# Side-chain requirements of a nanobody against an Eisenbergiella response regulator

## The starting interface

The starting design was a 114-residue nanobody laid across a helix and neighbouring strand of a response regulator from Eisenbergiella, possibly a single domain of that protein. Every structure and outcome described here was computed, and none was measured.

Target sequence: MEVVIFYDKEAEWYKQCMSEPETDCRLYFRPWEKVYENEWLEEGGPSLAAVVVNGAAGMNCCHEIRKRSRGLPVLWVSDQEGFLAESRRIPVQEFWTQPVSCRLLKRIIQCMLAEYRKSRPSG

Starting nanobody: QVQLVESGGGLVQAEGSLRLSCLVSGDVSDIYFMGWYRQAPGKQREFVARITDEGNTLYADSVRGRFTISKDNSKKTLYLQMGSLQPEDTAVYYCRLLSNGFYWGQGTQVTVSS

The two are predicted to dock like this:
């Protein structure tokens, strides 16, 4: 499985401390502006998209992902609690506010992937 | 499995106090997050307070100075001490846990009369 992590400058440090959540899972970090490109959707695209992007840029990133994929699970980590209402309208599956440690971020992703697997048919 | 049960809600007069409890039952491994959320009629669910396994606390601006989050690890219980309650605090209060999965309580009603 593949997880794309869109990040802004304030979140770039996650690249240094994030380990892969599972042995069959790959993490791909992209500057959040890359959400508008096609590369991250190639070859079936990711199993989950994480948006670790402060302010309105994070909201715009989430909207773009949802515009391009109705079913992709989205995690949004923001610096602003006030975006919770918008996160439900987009929608995203999980909305969290900073501070979020690498340990916590990894665990959120693990649990989202596990819930995604339960909703899929066996085989 | 893991279950969260809130209690301590009820009807209280403005400027009054309540203490909410959230009992964690079941096989709980590492805890990454414990927190309180609330949802008032006709509004979206909002964050109230959280505590991490490192003991760090964070409060929403609307409750800072009036509410205190705490935990008792021996009783597997999360608390929310609510003081100086106002009618705007009327809501269903939910406990949230992240451990080996995402867990929410069923909620407890808090009603603050003027």
């Amino acid at each position: 499985m593949e997880v794309v992590i869109f990040y802004d400058k304030e979140a770039e440090w996650y690249k240094q401390c994030m380990s892969e959540p599972e042995t069959d899972c790959r993490l791909y970090f992209r500057p959040w502006e890359k959400v508008y490109e096609n590369e991250w959707l190639e070859e079936g695209g990711p199993s989950l998209a994480a948006v670790v992007v402060n302010g309105a840029a994070g909201m715009n990133c989430c909207h773009e992902i949802r515009k391009r994929s109705r079913g992709l699970p989205v995690l949004w980590v923001s610096d602003q609690e006030g975006f919770l209402a918008e996160s439900r309208r987009i929608p995203v599956q999980e909305f969290w506010t900073q501070p979020v440690s690498c340990r916590l971020l990894k665990r959120i992703i693990q649990c989202m992937l596990a819930e995604y697997r339960k909703s899929r048919p066996s085989g | 499995q893991v279950q969260l049960v809130e209690s301590g809600g009820g009807l209280v007069q403005a400027e009054g106090s309540l203490r909410l409890s959230c009992l964690v039952s079941g096989d709980v491994s590492d805890i990454y997050f414990m927190g309180w959320y609330r949802q008032a009629p006709g509004k979206q669910r909002e964050f109230v307070a959280r505590i991490t396994d490192e003991g760090n606390t964070l409060y929403a601006d609307s409750v800072r100075g009036r509410f205190t989050i705490s935990k008792d690890n021996s009783k597997k219980t999360l608390y929310l001490q609510m003081g100086s309650l106002q009618p705007e605090d009327t809501a269903v209060y939910y406990c949230r846990l992240l451990s080996n999965g995402f867990y929410w309580g069923q909620g407890t009603q808090v009603t603050v009369s003027s």

Numbering runs sequentially along each chain, without antibody conventions, and residues not identified as the target's belong to the nanobody.

In CDR3, L98 and F102 covered a hydrophobic patch around target W96, I108 and C111, while R96 formed a salt bridge with target E94. In CDR1, Y32 lay against target R103 and R107, and F33 against target W96. From CDR2, D53 paired with target R103, and R50 hydrogen-bonded to the target backbone at P99. Framework residues Q44 and F47 reached target R88 and E81, respectively. Each variant was made from, and compared with, the best design so far, called the working design.

## CDR3 and the edge of CDR2

The first variant combined G55->D, N100->D and G101->R. G55 in CDR2 had no regular partner, while in CDR3 N100 grazed target R107 and C111, and G101 grazed the same cysteine. It scored far below the starting design, and no reliable complex emerged. An arginine may have been unwelcome beside the target's basic helix.

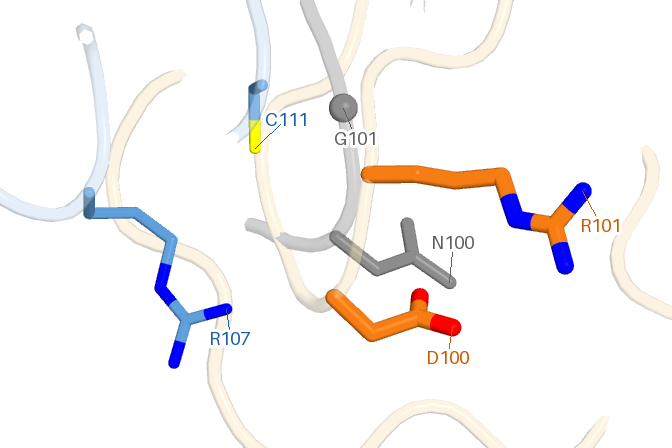
N100->D and G101->R near target R107 and C111, with old side chains gray, new ones orange and target residues blue. These views use one predicted model apiece and draw its polar contacts as dashes; the text counts only contacts that most of the models share.

R50->Y, L98->F and G101->I altered the arginine bonded to target P99, the leucine nestled among target W96, R107, I108 and C111, and the glycine beside it. This variant also scored far below the start, with its placement uncertain. Crowding by the larger CDR3 side chains was one possible cause.

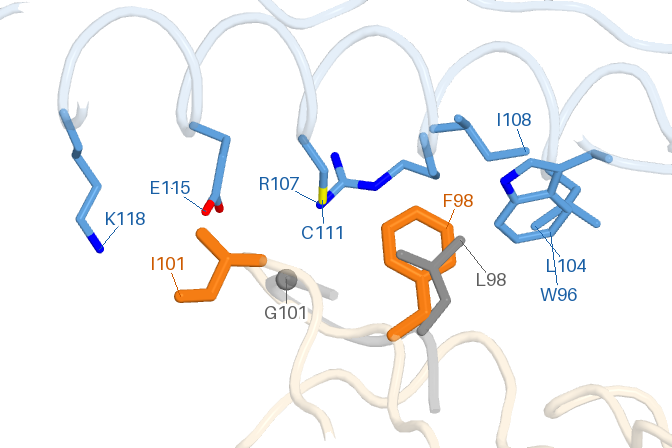
L98->F and G101->I among target W96, R107, I108 and C111.

G55->D and N100->D were next paired with L58->S, at a CDR2 leucine that brushed target Q98. The variant scored above the start and became the working design. The new side chains made little contact, but R50 gained a hydrogen bond to the backbone of target Q98. The aspartates may have complemented the helix's positive charge from a distance, and their acceptance here cast suspicion on the earlier G101->R.

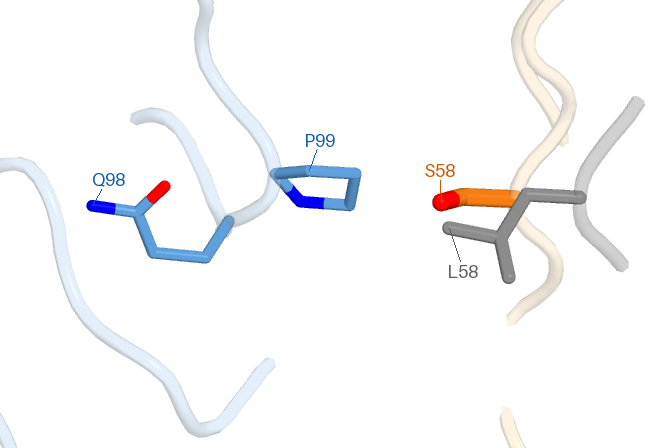
L58->S beside target Q98 and P99.

## CDR1 and the basic helix

Y32->F, R50->S and S99->D changed the ring against target R103 and R107, the arginine bonded to the target backbone from T97 to P99, and a CDR3 serine whose backbone bonded to target R107. Scoring above the working design, this variant replaced it with all three edits. S50 lost contact and D99 only grazed the helix, but F32 and F33 both reached target L104. New salt bridges joined D30 to target R107 and E54 to target R103. Closer engagement of the helix plausibly outweighed the lost hydrogen bonds.

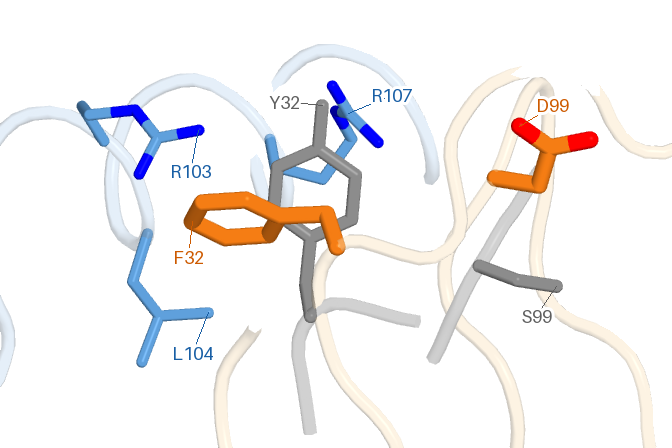
Y32->F and S99->D near target R103, L104 and R107.

F33->I and R96->D replaced the ring resting on target W96 and L104 and the arginine paired with target E94. The score fell far below the working design's, and the complex could not be modelled with confidence. An aspartate facing a glutamate would be expected to repel it, although losing the ring may also have mattered.

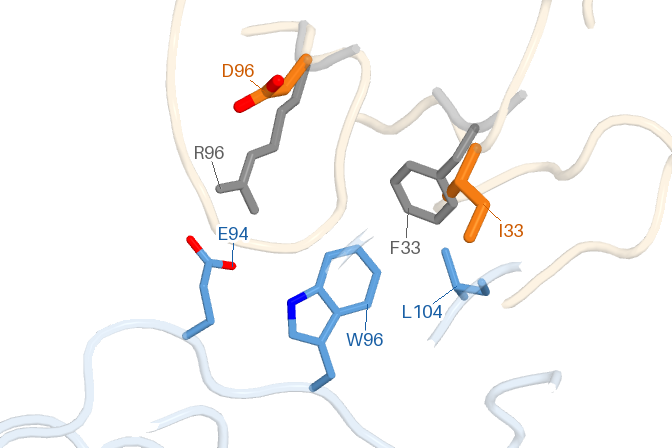
F33->I and R96->D, superimposed on the working design's pose, with target E94, W96 and L104.

F33->M revisited that ring, alongside D99->G at the aspartate skimming target R107 and C111. This pair scored far below the working design. M33 retained both partners and the G99 backbone bonded to target R107, but L98 slipped off target W96. A flexible methionine and glycine may have supported the hydrophobic patch less well.

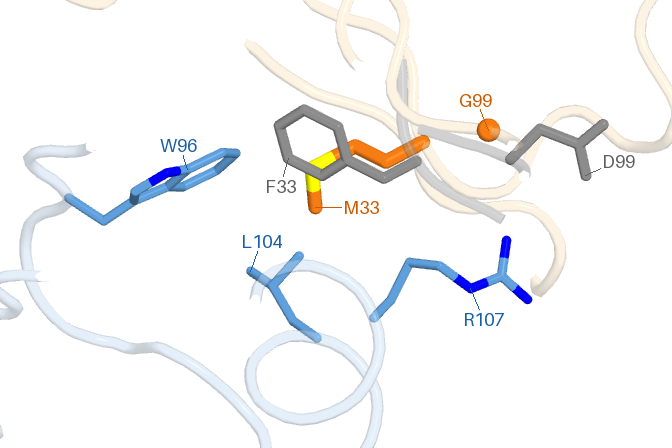
F33->M and D99->G with target W96, L104 and R107.

F32->W and F33->V changed both rings touching target L104, while G101->L filled a position lightly contacting target C111 and A114. The result scored far below the working design. L101 reached target A114 and K118, but W32 left target L104, V33 scarcely met it, and D30 lost its salt bridge. The damage thus appeared to lie in CDR1.

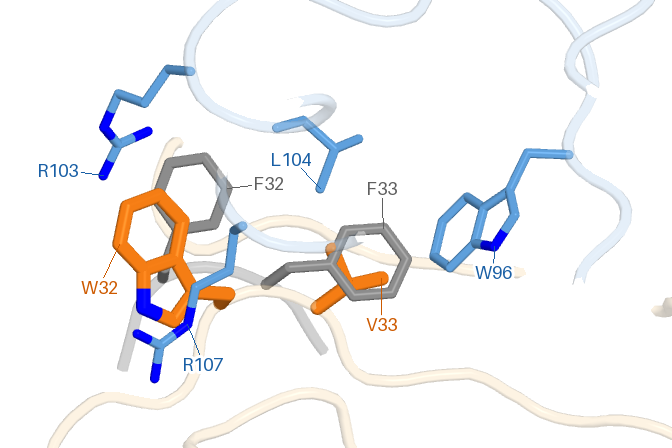
F32->W and F33->V facing target W96, R103, L104 and R107.

S58->G and D100->Q concerned peripheral residues: S58 had no consistent partner, and D100 just reached target A114. The variant scored far below the working design. Its contacts were essentially unchanged and did not explain the drop.

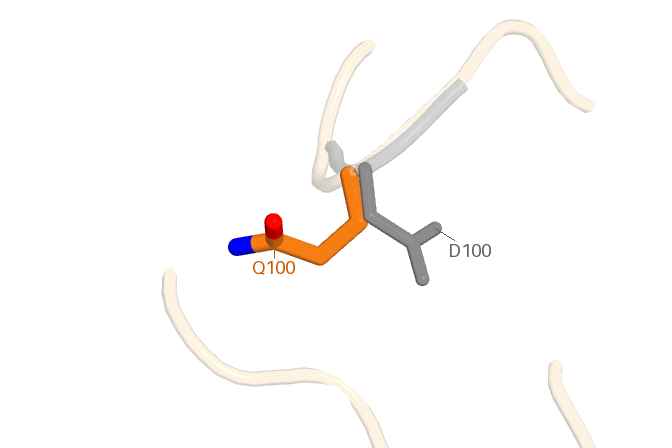
D100->Q, with no target residue close enough to be drawn.

F32->D exchanged the ring against target R103, L104 and R107 for an acid, and D53->E lengthened the acid paired with target R103. Together they scored far below the working design and gave no dependable binding mode. Extra negative charge apparently could not make up for the lost ring, the altered bridge geometry, or both.

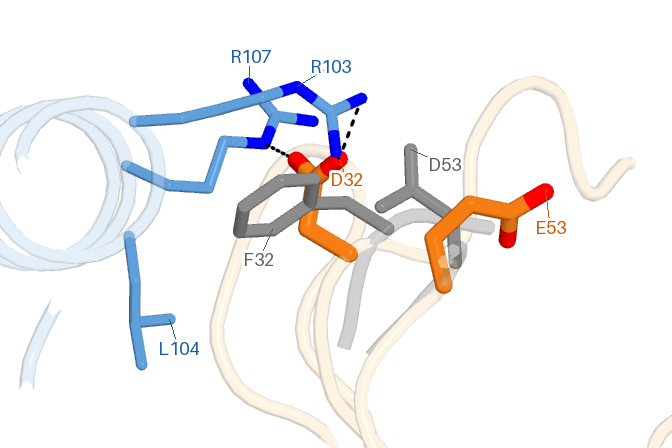
F32->D and D53->E near target R103, L104 and R107.

F32->Y and D55->G restored two starting residues, at the helix-facing ring and at an aspartate without a regular partner. The score was far below that of the working design. Y32 held only target R107, D30 lost its bridge, and L98 left target W96. The hydroxyl may have shifted CDR1, though the missing charge at 55 could have contributed.

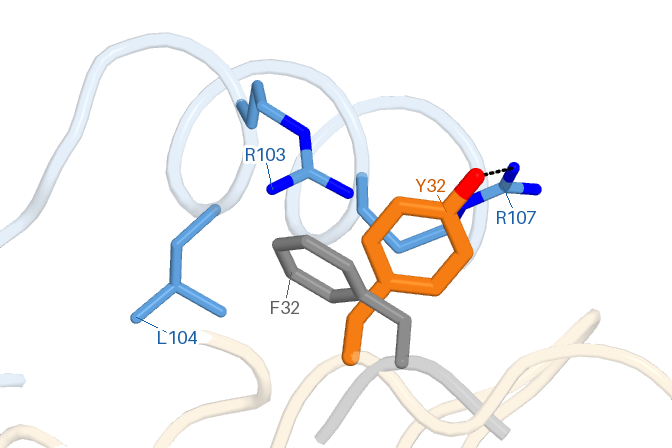
F32->Y beside target R103, L104 and R107.

F32->W enlarged the same ring, now with R96->F at the partner of target E94. This combination scored far below the working design. F96 lay against target W96 but could not replace the ion pair. As before, W32 missed target L104 and D30 lost target R107, which D99 now bridged. The repeated pattern suggested that tryptophan fitted CDR1 poorly.

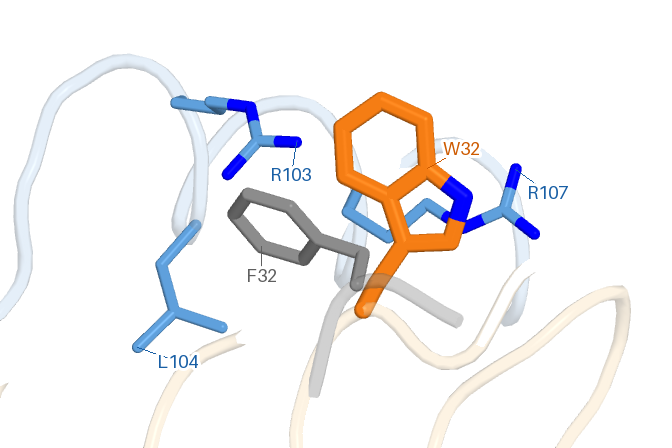
F32->W with target R103, L104 and R107.

## The acidic rim and the hydrophobic patch

D53->V, S58->Y and D100->S replaced the acid paired with target R103, the unengaged CDR2 serine and the acid near target A114. Their score lay far below the working design's. Neither V53 nor Y58 found a partner, S100 only brushed target R107 and C111, and the D30 bridge disappeared. Weaker charge pairing with both target arginines was a likely cause.

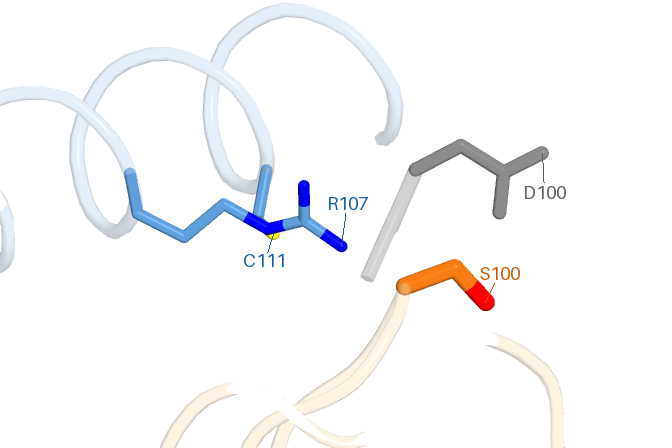
D100->S near target R107 and C111.

L98->K, D99->E and F102->L reworked CDR3. L98 had occupied the hydrophobic patch, D99 had skirted target R107 and C111, and F102 had covered target E94, C111, M112 and E115. The variant scored far below the working design, without a credible docked structure. Burying a lysine beside target R107 was probably costly, and leucine offered less surface than phenylalanine.

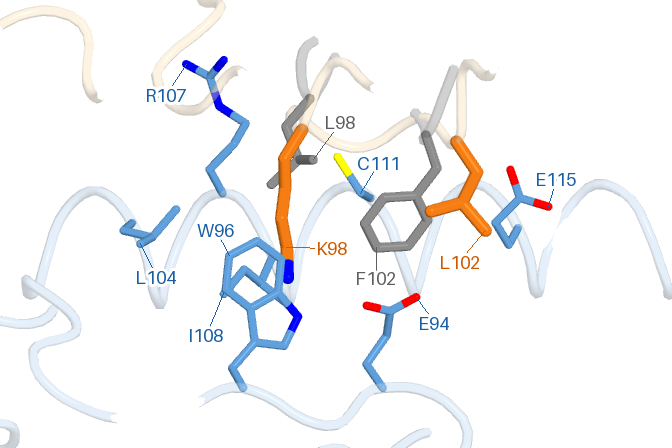
L98->K and F102->L, superimposed on the working design's pose, among target E94, W96, R107, I108 and C111.

D30->S and E54->Y removed the acids paired with target R107 and R103, respectively, and S58->N changed the unengaged serine. This set scored far below the working design. S30 and N58 made only glancing contacts, while Y54 rested against target R103. Ring packing seemed a poor substitute for the lost salt bridges.

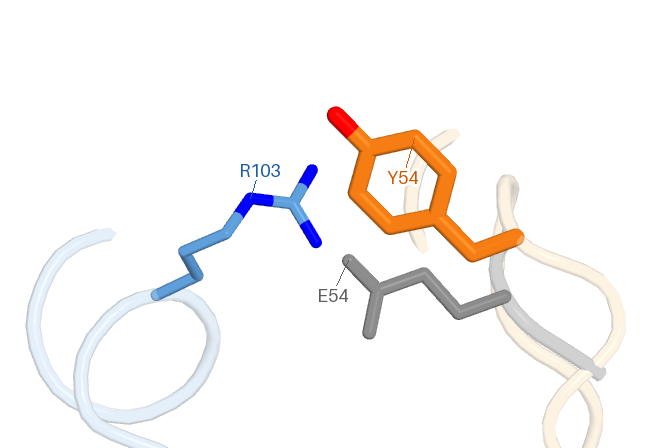
E54->Y beside target R103.

## The loop contacts on either side of the patch

S50->R returned arginine to a CDR2 position where serine had no lasting contact, and G101->L replaced the glycine skimming target C111 and A114. The pair scored above the working design, and both edits were carried forward. R50 lay against target W96 and L104 and hydrogen-bonded to the backbone of target T97 and P99, while L101 met target A114. F33 moved from target W96 to R103 and R107 as F32 withdrew from target L104 and R107. The arginine probably filled space that serine had left empty, although neither edit was tested alone.

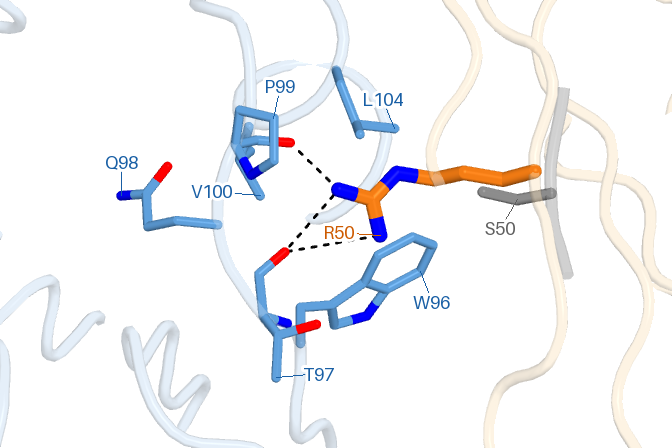
S50->R near target W96, T97, P99 and L104.

D30->N, E54->A and L101->P altered the partners of target R107, R103 and A114, respectively. The score dropped far below the new working design's, and the binder's position became uncertain. Both acids were gone, and proline may also have distorted the CDR3 turn.

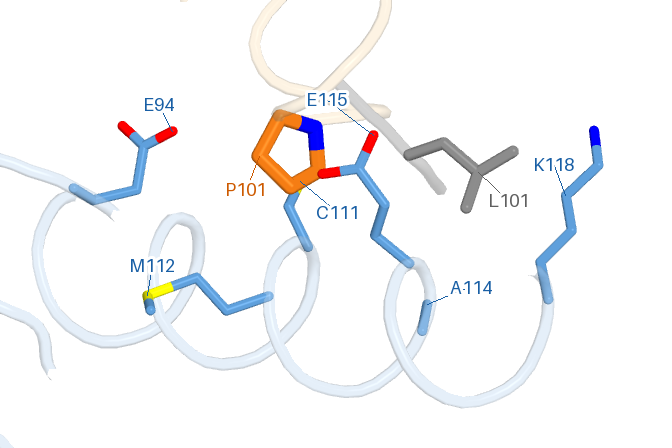
L101->P, superimposed on the working design's pose, near target C111, A114 and K118.

D53->E, S58->K and D99->V changed the aspartate paired with target R103, a serine brushing target P99, and the aspartate grazing target R107 and C111. This variant scored below the working design. E53 kept the salt bridge, K58 lay along target T97 and Q98 and bonded to the latter's backbone, and the V99 backbone bonded to target R107. However, F33 lost both target arginines and R50 lost target L104, so the gains may have come at the helix's expense.

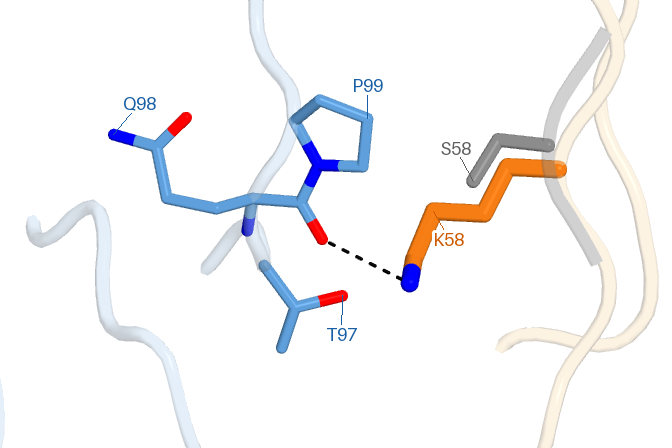
S58->K beside target T97, Q98 and P99.

D53->N neutralised that partner of target R103, and F102->R replaced the ring over target E94, C111, M112 and E115. The variant scored far below the working design and yielded no trustworthy complex. Despite the nearby target glutamates, arginine probably suited the cysteine and methionine poorly, and asparagine could not form a salt bridge.

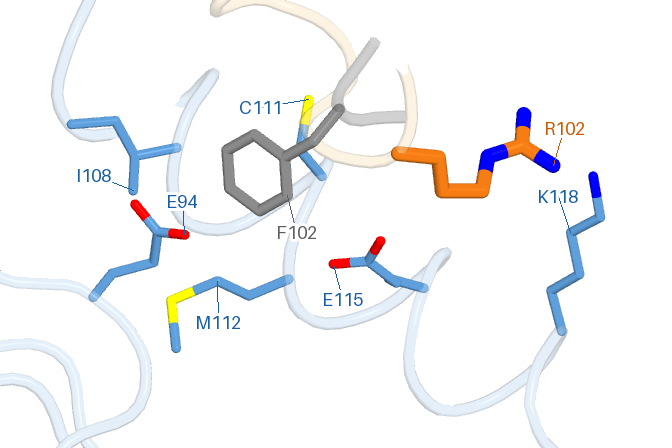
F102->R, superimposed on the working design's pose, among target E94, C111, M112 and E115.

D30->N, D99->S and L101->G removed the acid paired with target R107, the acid lying lightly beside it, and the leucine against target A114. The outcome was a score far below the working design's. N30 had no regular partner, S99 and G101 only grazed the helix, and F33 shifted from the helix to target W96. Reduced charge pairing and packing plausibly acted together.

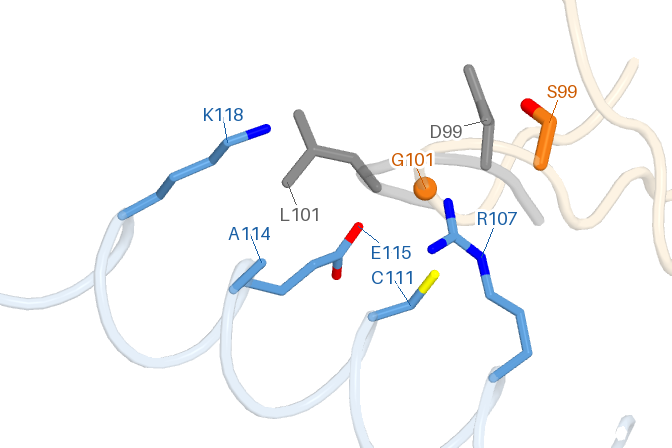
L101->G and D99->S near target R107, C111 and A114.

## What the target favors

The best design overall was the working design established by S50->R and G101->L. It scored far above the start and had a confidently predicted interface. Its net edits were Y32->F, G55->D, L58->S, S99->D, N100->D and G101->L.

Final nanobody: QVQLVESGGGLVQAEGSLRLSCLVSGDVSDIFFMGWYRQAPGKQREFVARITDEDNTSYADSVRGRFTISKDNSKKTLYLQMGSLQPEDTAVYYCRLLDDLFYWGQGTQVTVSS

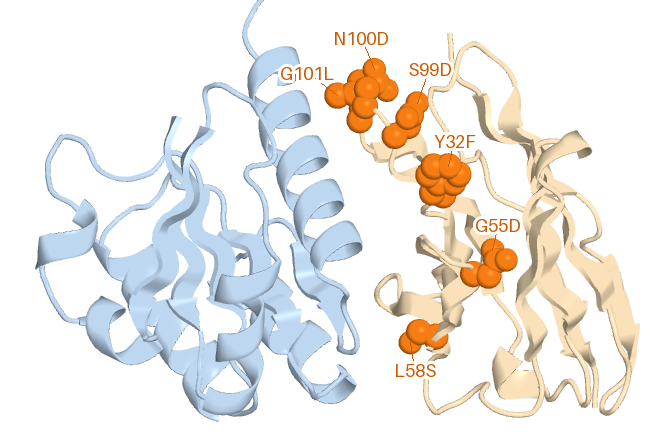
The whole final complex, with the target pale blue, the binder pale orange and side chains that differ from the start as orange spheres.

Because edits came in groups, individual preferences remained inferences. The predictions favored a hydrophobic centre, with leucine at 98 against target W96, I108 and C111, phenylalanine at 102 over target C111 and M112, and phenylalanine at 33 against target L104 and the flanking arginines. Phenylalanine was also preferred at 32, and leucine at 101 could reach target A114.

Around this centre, they favored complementary charge: D30 for target R107, D53 and E54 for target R103, and R96 for target E94. Arginine at 50 supplied packing and backbone hydrogen bonds, although serine was tolerated. Aspartates at 55, 99 and 100 were worth retaining despite little or no direct contact.

The changes to avoid were positive charge at 98, 101 or 102, loss of the ring at 33, tryptophan at 32, and removal of the residues forming salt bridges. Extra peripheral contacts did not improve the predictions when the hold on the target's R103 and R107 helix loosened.